# Nanobody substitutions against a Selenomonas ruminantium tetratricopeptide repeat protein

The starting design is a 124-residue nanobody that rests all three CDR loops against a tetratricopeptide repeat-containing protein from Selenomonas ruminantium, shown here as what may be a single domain. All structures are computer-generated models, and every binding effect is a prediction scored from them, with nothing measured.

Target: MNDSKEVAAYFNRGVCYMQMKSYTNALNDFNVAITINPKFANGYLYYMRGNTYGILGDFDKAIVDHKKALEINPNFEEARRSLQADYENMKMRG

Starting design: QVQLVESGGGLVQAGDSLRVSCAGSGFSFSLNTMGWFRQAPGKEREFVASIIFEDLTDYADSVRGRFTISRDNAESMMYLQMNSLKPEDTAVYYCAASKIPLFELRDRSDYDYWGQGTQVTVSS

Predicted starting complex, target first:
């Protein structure tokens, strides 16, 4: 059994759910993928879950996930920009 | 906008190695599935290899074990190292990118951006 193929399958379906704007289903798939291999794809798994939380307006959880992505991959520029956006969005919620 | 430019093709002998390169601009390699396809004369363009993230790779059966796809994040470059080349590997090689970061994208219709191609010829 190739664990990377199993995690990739959940990741792929999660991304597809994101494209369909089915965000709760995307979260469920990303959660399963993280449980199997939290370091899969060098931080991209947490980046995608953080993006999903951000779309849903849960900026606290988005921040946690984007920080985790940067912890795994300090050079992940897209996660850094998303983290900055999370802070800005949280500030704008008055 | 998005540009993909292949280089490094040429004429080699059977058994030789060759590395082809793809320079990209206008998008982030790290957020896209990148791939190599090839088209021999009179044949349809076929999947060769793909890479997503740092090292999640996929290969056509005909090249597995002989070809290695890789990338250089700092230079926005993707490579295909082709070892143990056979006359059957003769083709125009194309790099391609998909907007959606999915694993195991093997159909050419899954890819949104294409380079112009570089010719690889393997003589017997």

Numbering runs sequentially along each chain and follows no antibody scheme. In CDR1, Ser28, Ser30 and Leu31 gather around target Tyr44, Tyr47 and Glu78. In CDR2, Phe53 lies against target Phe11, Ala41 and Tyr44, Glu54 hydrogen-bonds to Asn42, and Leu56 meets Phe40. CDR3 residues Ile100 to Glu104 follow a target helix from Gln19 to Lys5.

Each candidate is built from, and compared with, the best design so far, called the working design. All substitutions are in the nanobody.

## Phe53Trp + Leu102Met + Phe103Leu

Phe53Trp + Leu102Met + Phe103Leu is a predicted loss for binding. The candidate has no reliable modelled pose, so its contacts are unknown. Tryptophan may be too bulky where Phe53 meets target Phe11, Ala41 and Tyr44, but the two CDR3 substitutions could equally contribute. The starting design is retained.

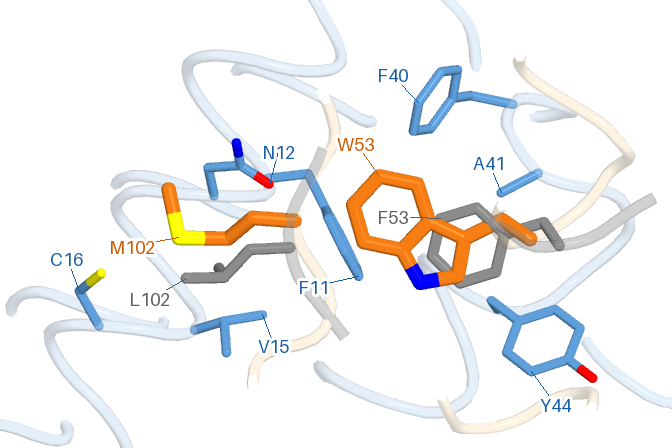
Phe53Trp and Leu102Met overlaid on the earlier pose near target Phe11, Val15 and Tyr44, with old side chains in gray, new ones in orange and target residues in blue. Throughout, dashed lines are the polar contacts of just the one model drawn; only those that persist from model to model count as bonds in the text.

## Phe103Met

Introduce Phe103Met and the prediction shows essentially no shift in binding. Methionine keeps the contact with target Ala8 and the backbone hydrogen bond to Asn12, and also reaches Phe11 and Phe40. Binder Ser30 loses a hydrogen bond to target Tyr44, which may offset the added packing. The substitution is not adopted.

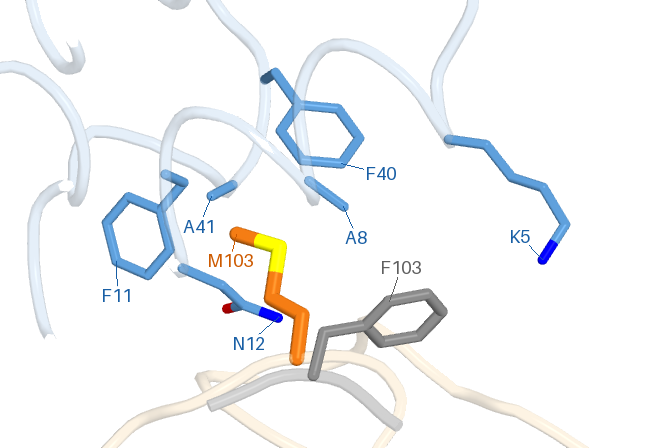
Phe103Met beside target Ala8, Phe11, Asn12 and Phe40.

## Glu54Leu

With the working design as the baseline, Glu54Leu lowers predicted affinity for the target. Glu54 hydrogen-bonds to Asn42 in a target loop, and the leucine candidate cannot be placed with confidence. A hydrocarbon side chain cannot accept a hydrogen bond from the asparagine amide, which plausibly explains the decline. Glu54 stays.

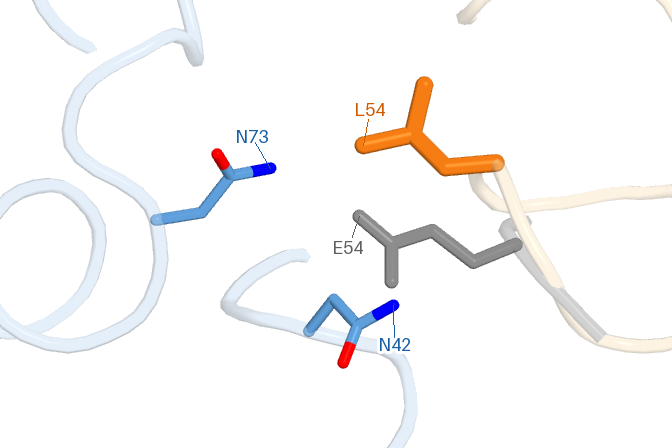
Glu54Leu near target Asn42 and Asn73.

## Phe29Trp

With Phe29Trp, predicted binding stays about where it was. Neither aromatic residue holds a steady contact with the target from this CDR1 position. Neighboring Ser28 loses its hydrogen bond to target Glu78, and Ser30 loses its bonds to Tyr44, suggesting that these interactions contribute little. Phe29 is kept.

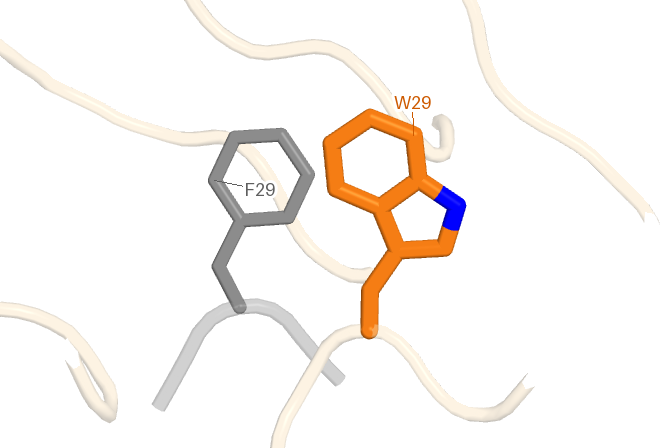
Phe29Trp, with no target residue close enough to be drawn.

## Ile52Phe + Leu56Val + Leu102Met

Ile52Phe + Leu56Val + Leu102Met is a predicted gain for binding. Ile52 makes no lasting contact, whereas Phe52 sits against target Phe11 and Tyr44. Val56 touches Ala41 as well as Phe40, and Met102 keeps leucine's contacts with Asn12, Val15 and Cys16. Binder Phe53 now reaches target Phe76, while Ser28 gives up its hydrogen bond to Glu78 and Ser30 its bonds to Tyr44.

The new aromatic packing is a plausible source of the gain, although this candidate cannot separate the three effects. All three substitutions enter the working design.

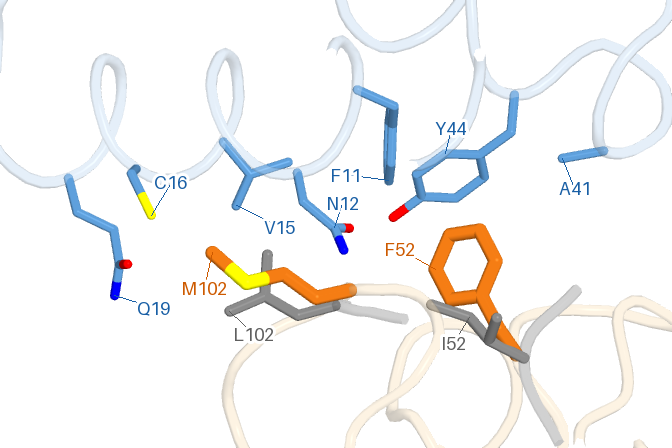
Ile52Phe and Leu102Met with target Phe11, Asn12, Val15, Cys16 and Tyr44.

## Phe52Gln

Introduce Phe52Gln and the result is a steep decline in predicted binding. The ring that lies against target Phe11 and Tyr44 gives way to a polar amide, and no dependable pose emerges. Glutamine probably cannot supply the broad nonpolar surface that suits these aromatic partners. Phe52 remains.

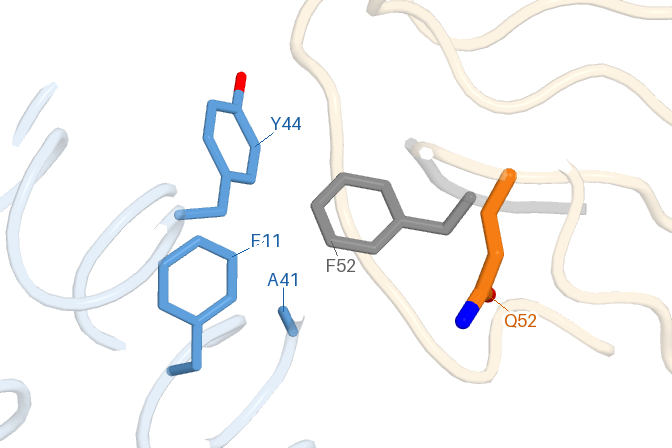
Phe52Gln beside target Phe11, Ala41 and Tyr44.

## Phe53Ile + Phe103Asn + Glu104Lys

Relative to the working design, Phe53Ile + Phe103Asn + Glu104Lys sharply lowers predicted affinity. The binding mode becomes uncertain. The set removes a ring from target Tyr44 and Phe76, puts a polar group by Ala8, and replaces the salt-bridge partner of Lys5 with a like charge. Any of these could be costly, and none is kept.

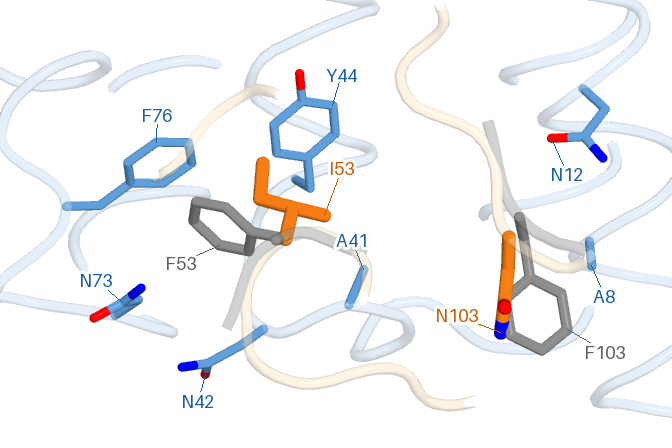
Phe53Ile and Phe103Asn overlaid on the earlier pose near target Ala8, Asn12, Tyr44 and Phe76.

## Phe103Met with Phe52, Val56 and Met102 present

When Phe103Met is made in this background, predicted binding goes up. Methionine again extends from target Ala8 to Phe11 and Phe40, preserving the backbone hydrogen bond to Asn12. This time no contact is lost elsewhere, as the Ser30 bond to Tyr44 is already absent. That may be why a previously neutral substitution now helps. Met103 joins the working design.

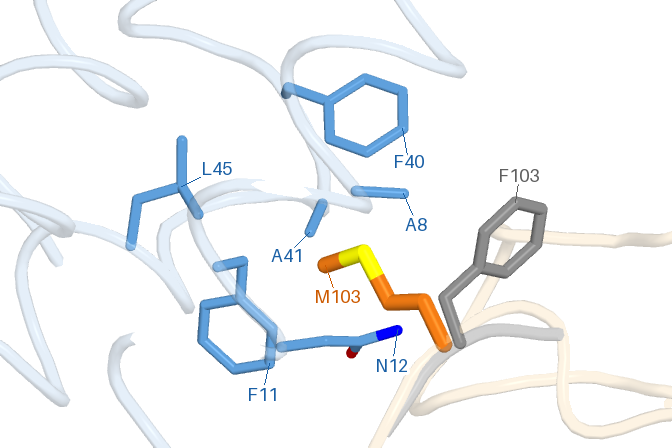
Phe103Met among target Ala8, Phe11, Asn12, Phe40 and Leu45.

## Phe53Tyr + Val56Ile + Glu104Ile

Phe53Tyr + Val56Ile + Glu104Ile is a large predicted loss for binding. Modelling yields no trustworthy arrangement of the complex. Isoleucine at 104 cannot form the salt bridge to target Lys5. The added hydroxyl at 53, near Asn42, Tyr44 and Phe76, or the extra bulk at 56, near Phe40 and Ala41, may also fit poorly. The candidate is set aside.

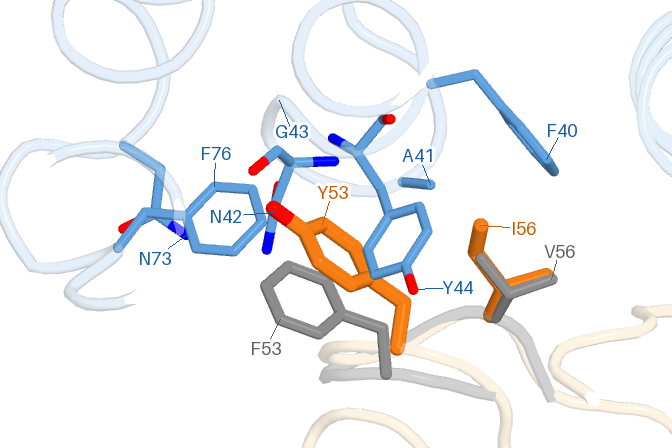
Phe53Tyr and Val56Ile overlaid on the earlier pose near target Phe40, Ala41, Asn42, Tyr44 and Phe76.

## Asn32Val

Introduce Asn32Val and predicted binding improves. Asn32 in CDR1 has no consistent partner, but valine rests against target Tyr44. Binder Leu31 lets go of Tyr44 and Glu78, and Ser30 loses its hydrogen bond to Glu78. A compact nonpolar group against the tyrosine appears to be worth more than those contacts. Val32 is carried forward.

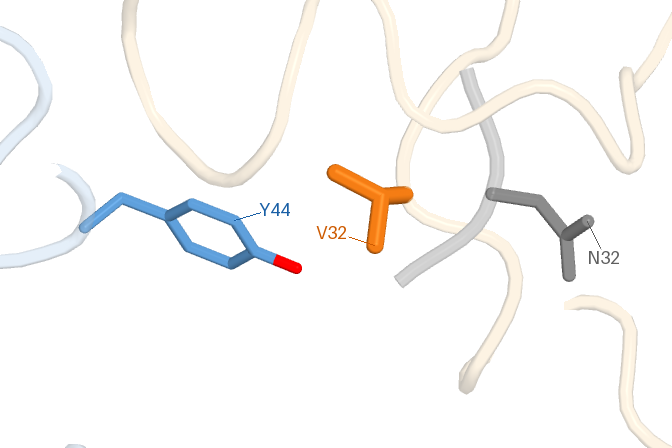
Asn32Val beside target Tyr44.

## Phe29Trp with Val32 present

Against the updated working design, Phe29Trp lowers predicted affinity for the target. As before, neither side chain engages the target steadily, and the contacts do not explain why this substitution now carries a cost. Phe29 stays.

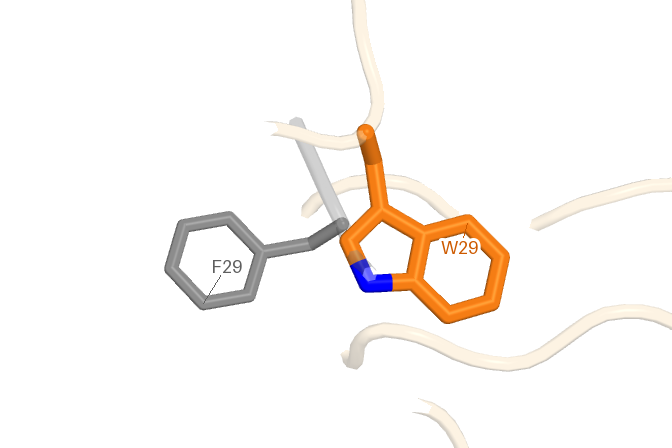
Phe29Trp, shown without target residues because none lies close enough.

## Val32Ala + Pro101Arg + Glu104Asp

With Val32Ala + Pro101Arg + Glu104Asp, predicted binding falls a long way. The model does not settle on a credible pose. Alanine offers target Tyr44 less surface, arginine brings a charge to Val15 in place of proline's compact ring, and aspartate may be too short to reach Lys5. Their individual effects are unresolved, and all three are dropped.

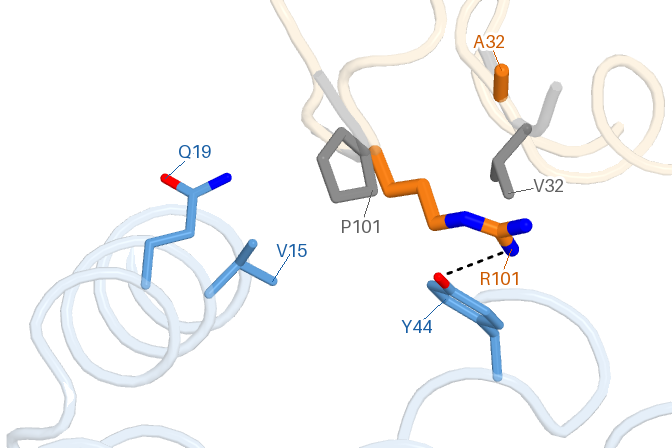
Val32Ala and Pro101Arg near target Val15, Gln19 and Tyr44.

## Asp55Tyr

Asp55Tyr is a major predicted loss for binding. Asp55 only grazes target Ala41 and Asn42, yet its replacement leaves the complex without a well-defined pose. Such light contact does not account for the effect. Tyrosine may crowd the target loop, or aspartate may help shape CDR2. Asp55 is retained.

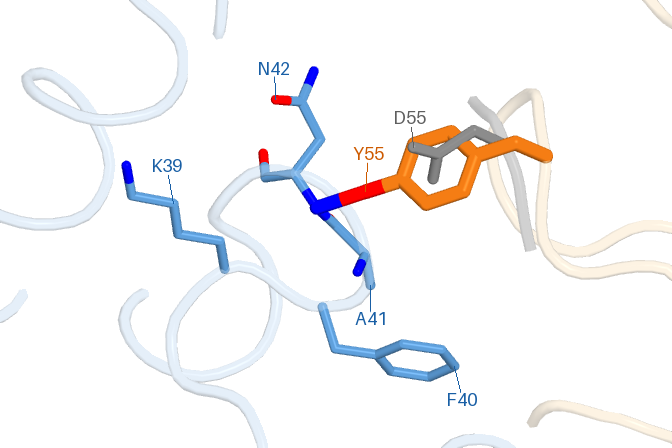
Asp55Tyr next to target Lys39, Phe40, Ala41 and Asn42.

## Glu54Leu with Val32, Phe52, Val56, Met102 and Met103 present

Introduce Glu54Leu here and predicted binding declines sharply. Glu54 now hydrogen-bonds to target Asn73 as well as Asn42, and the leucine candidate again lacks a reliable pose. The losses in both backgrounds suggest that these amides need a polar partner, so the glutamate stays.

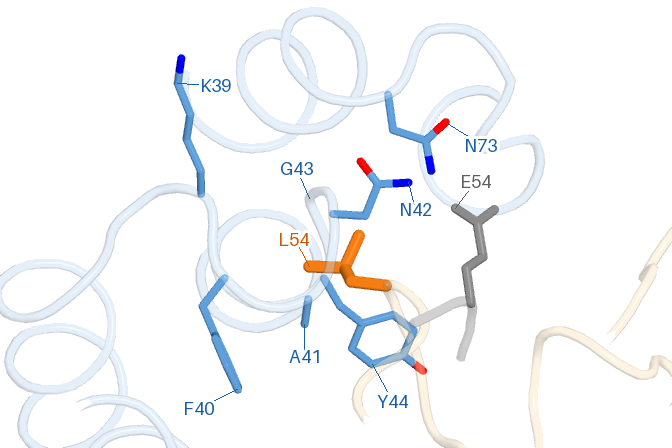
Glu54Leu overlaid on the earlier pose near target Asn42, Tyr44 and Asn73.

## Phe53Pro + Asp55Gly + Met102Glu

Compared with the working design, Phe53Pro + Asp55Gly + Met102Glu greatly reduces predicted affinity. Its placement on the target is unresolved. Proline removes the aromatic contact with target Tyr44 and Phe76 and, together with glycine, may reshape CDR2. Glutamate puts a charge against the largely nonpolar Val15 and Cys16. No single cause can be assigned, and the set is not adopted.

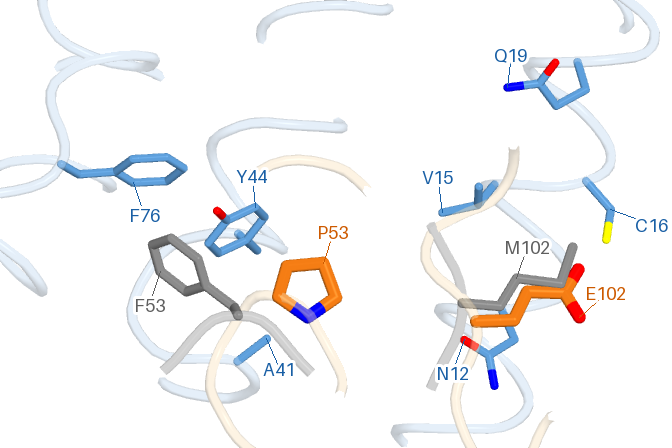
Phe53Pro and Met102Glu near target Asn12, Val15, Cys16, Tyr44 and Phe76.

## Phe52Val

With Phe52Val, predicted binding drops steeply. Valine fails to hold target Phe11 and Tyr44, and the nanobody shifts. Binder Val32 leaves Tyr44, Phe53 leaves Phe76, and Val56 leaves Phe40. Ser28 and Leu31 regain contact with target Glu78, and Ser30 a backbone hydrogen bond to Tyr44, without making up the difference.

Since isoleucine also makes no steady contact here, nonpolar character alone seems insufficient, and the ring's reach probably anchors the pose. Phe52 is kept.

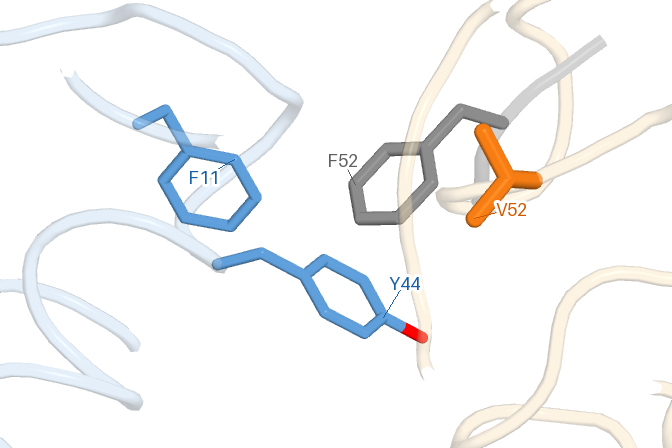
Phe52Val beside target Phe11 and Tyr44.

## Phe52Leu + Met102Glu + Met103Val

Phe52Leu + Met102Glu + Met103Val is a severe predicted loss for binding. No convincing pose is found. The substitutions at 52 and 103 both shorten side chains that meet target Phe11, while glutamate again brings a charge to Val15 and Cys16. Each is a possible cause, and the working design stands.

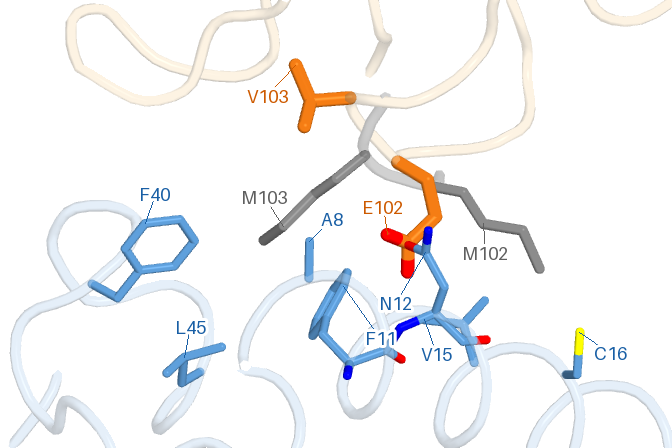
Met102Glu and Met103Val overlaid on the earlier pose near target Ala8, Phe11, Val15, Cys16 and Phe40.

## Met103Phe

Introduce Met103Phe, restoring the original residue, and predicted binding declines greatly. Phenylalanine keeps methionine's contacts with target Ala8, Phe11, Asn12 and Phe40, and even adds Ala41. However, binder Val32 loses Tyr44, while Ser30 and Leu31 return to target Glu78. In this background the rigid ring may seat the nanobody less favorably than flexible methionine, despite touching more of the target. Met103 remains.

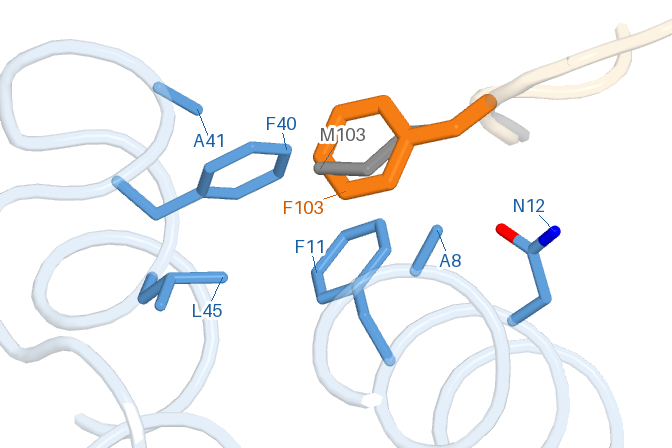
Met103Phe among target Ala8, Phe11, Asn12, Phe40 and Ala41.

## Phe52Val + Phe53Val + Met102Tyr

With the working design as the baseline, Phe52Val + Phe53Val + Met102Tyr lowers predicted affinity by a wide margin. The candidate cannot be positioned reliably. Both CDR2 rings facing target Tyr44 are removed, and Phe52Val alone is already very costly. The result therefore says little about tyrosine at 102, beside Val15 and Cys16. None of the three is kept.

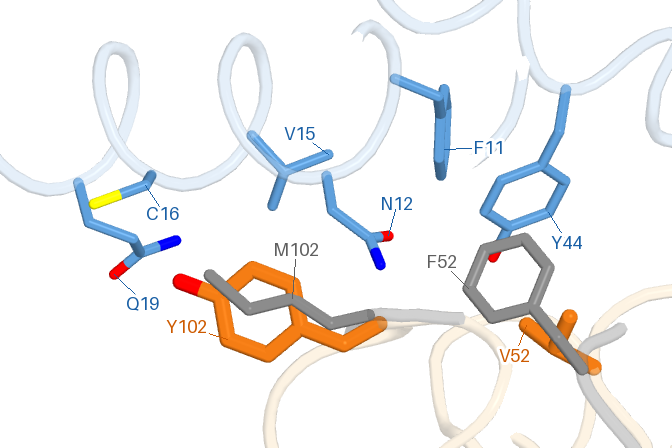
Phe52Val and Met102Tyr near target Phe11, Val15, Cys16 and Tyr44.

## The final design and what the target favors

The best design overall carries Asn32Val + Ile52Phe + Leu56Val + Leu102Met + Phe103Met. It is predicted to bind far better than the starting design, and its interface is modelled with confidence.

Final design: QVQLVESGGGLVQAGDSLRVSCAGSGFSFSLVTMGWFRQAPGKEREFVASIFFEDVTDYADSVRGRFTISRDNAESMMYLQMNSLKPEDTAVYYCAASKIPMMELRDRSDYDYWGQGTQVTVSS

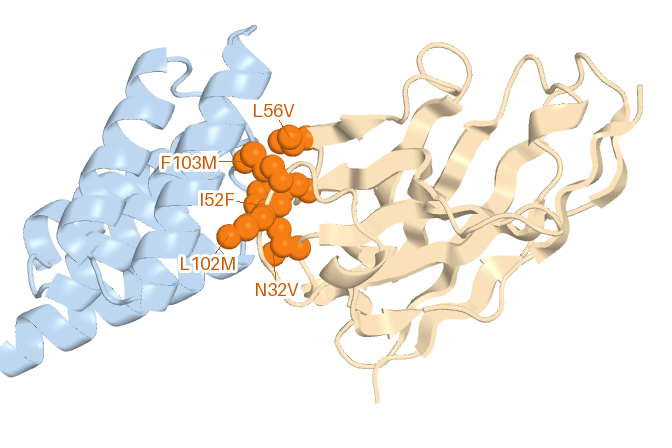
The whole final complex, with the target in pale blue, the nanobody in pale orange and side chains that differ from the start as orange spheres.

The predictions favor nonpolar packing around target Phe11, Phe40 and Tyr44. The best-supported choices are phenylalanine at binder position 52 to span Phe11 and Tyr44, valine at 32 against Tyr44, and, once the surrounding substitutions are present, methionine at 103 to reach Ala8, Phe11 and Phe40. Binder Phe53, Val56, Pro101 and Met102 extend this surface to target Phe76, Ala41, Val15 and Cys16, although none is tested alone.

Among the polar contacts, the predictions favor glutamate at 54 as a hydrogen-bond partner for target Asn42 and Asn73. The final design also retains the backbone bond from Met103 to target Asn12 and the salt bridge from Glu104 to Lys5. Every candidate that changes Glu104 fares far worse, but always with other substitutions present. Binder Arg106 remains an untested like charge near Lys5.

The predictions argue against a small or polar residue at 52, leucine at 54, tyrosine at 55, tryptophan at 29 and a return to phenylalanine at 103. They also give little reason to preserve the CDR1 contacts with target Glu78 at the expense of packing against Tyr44.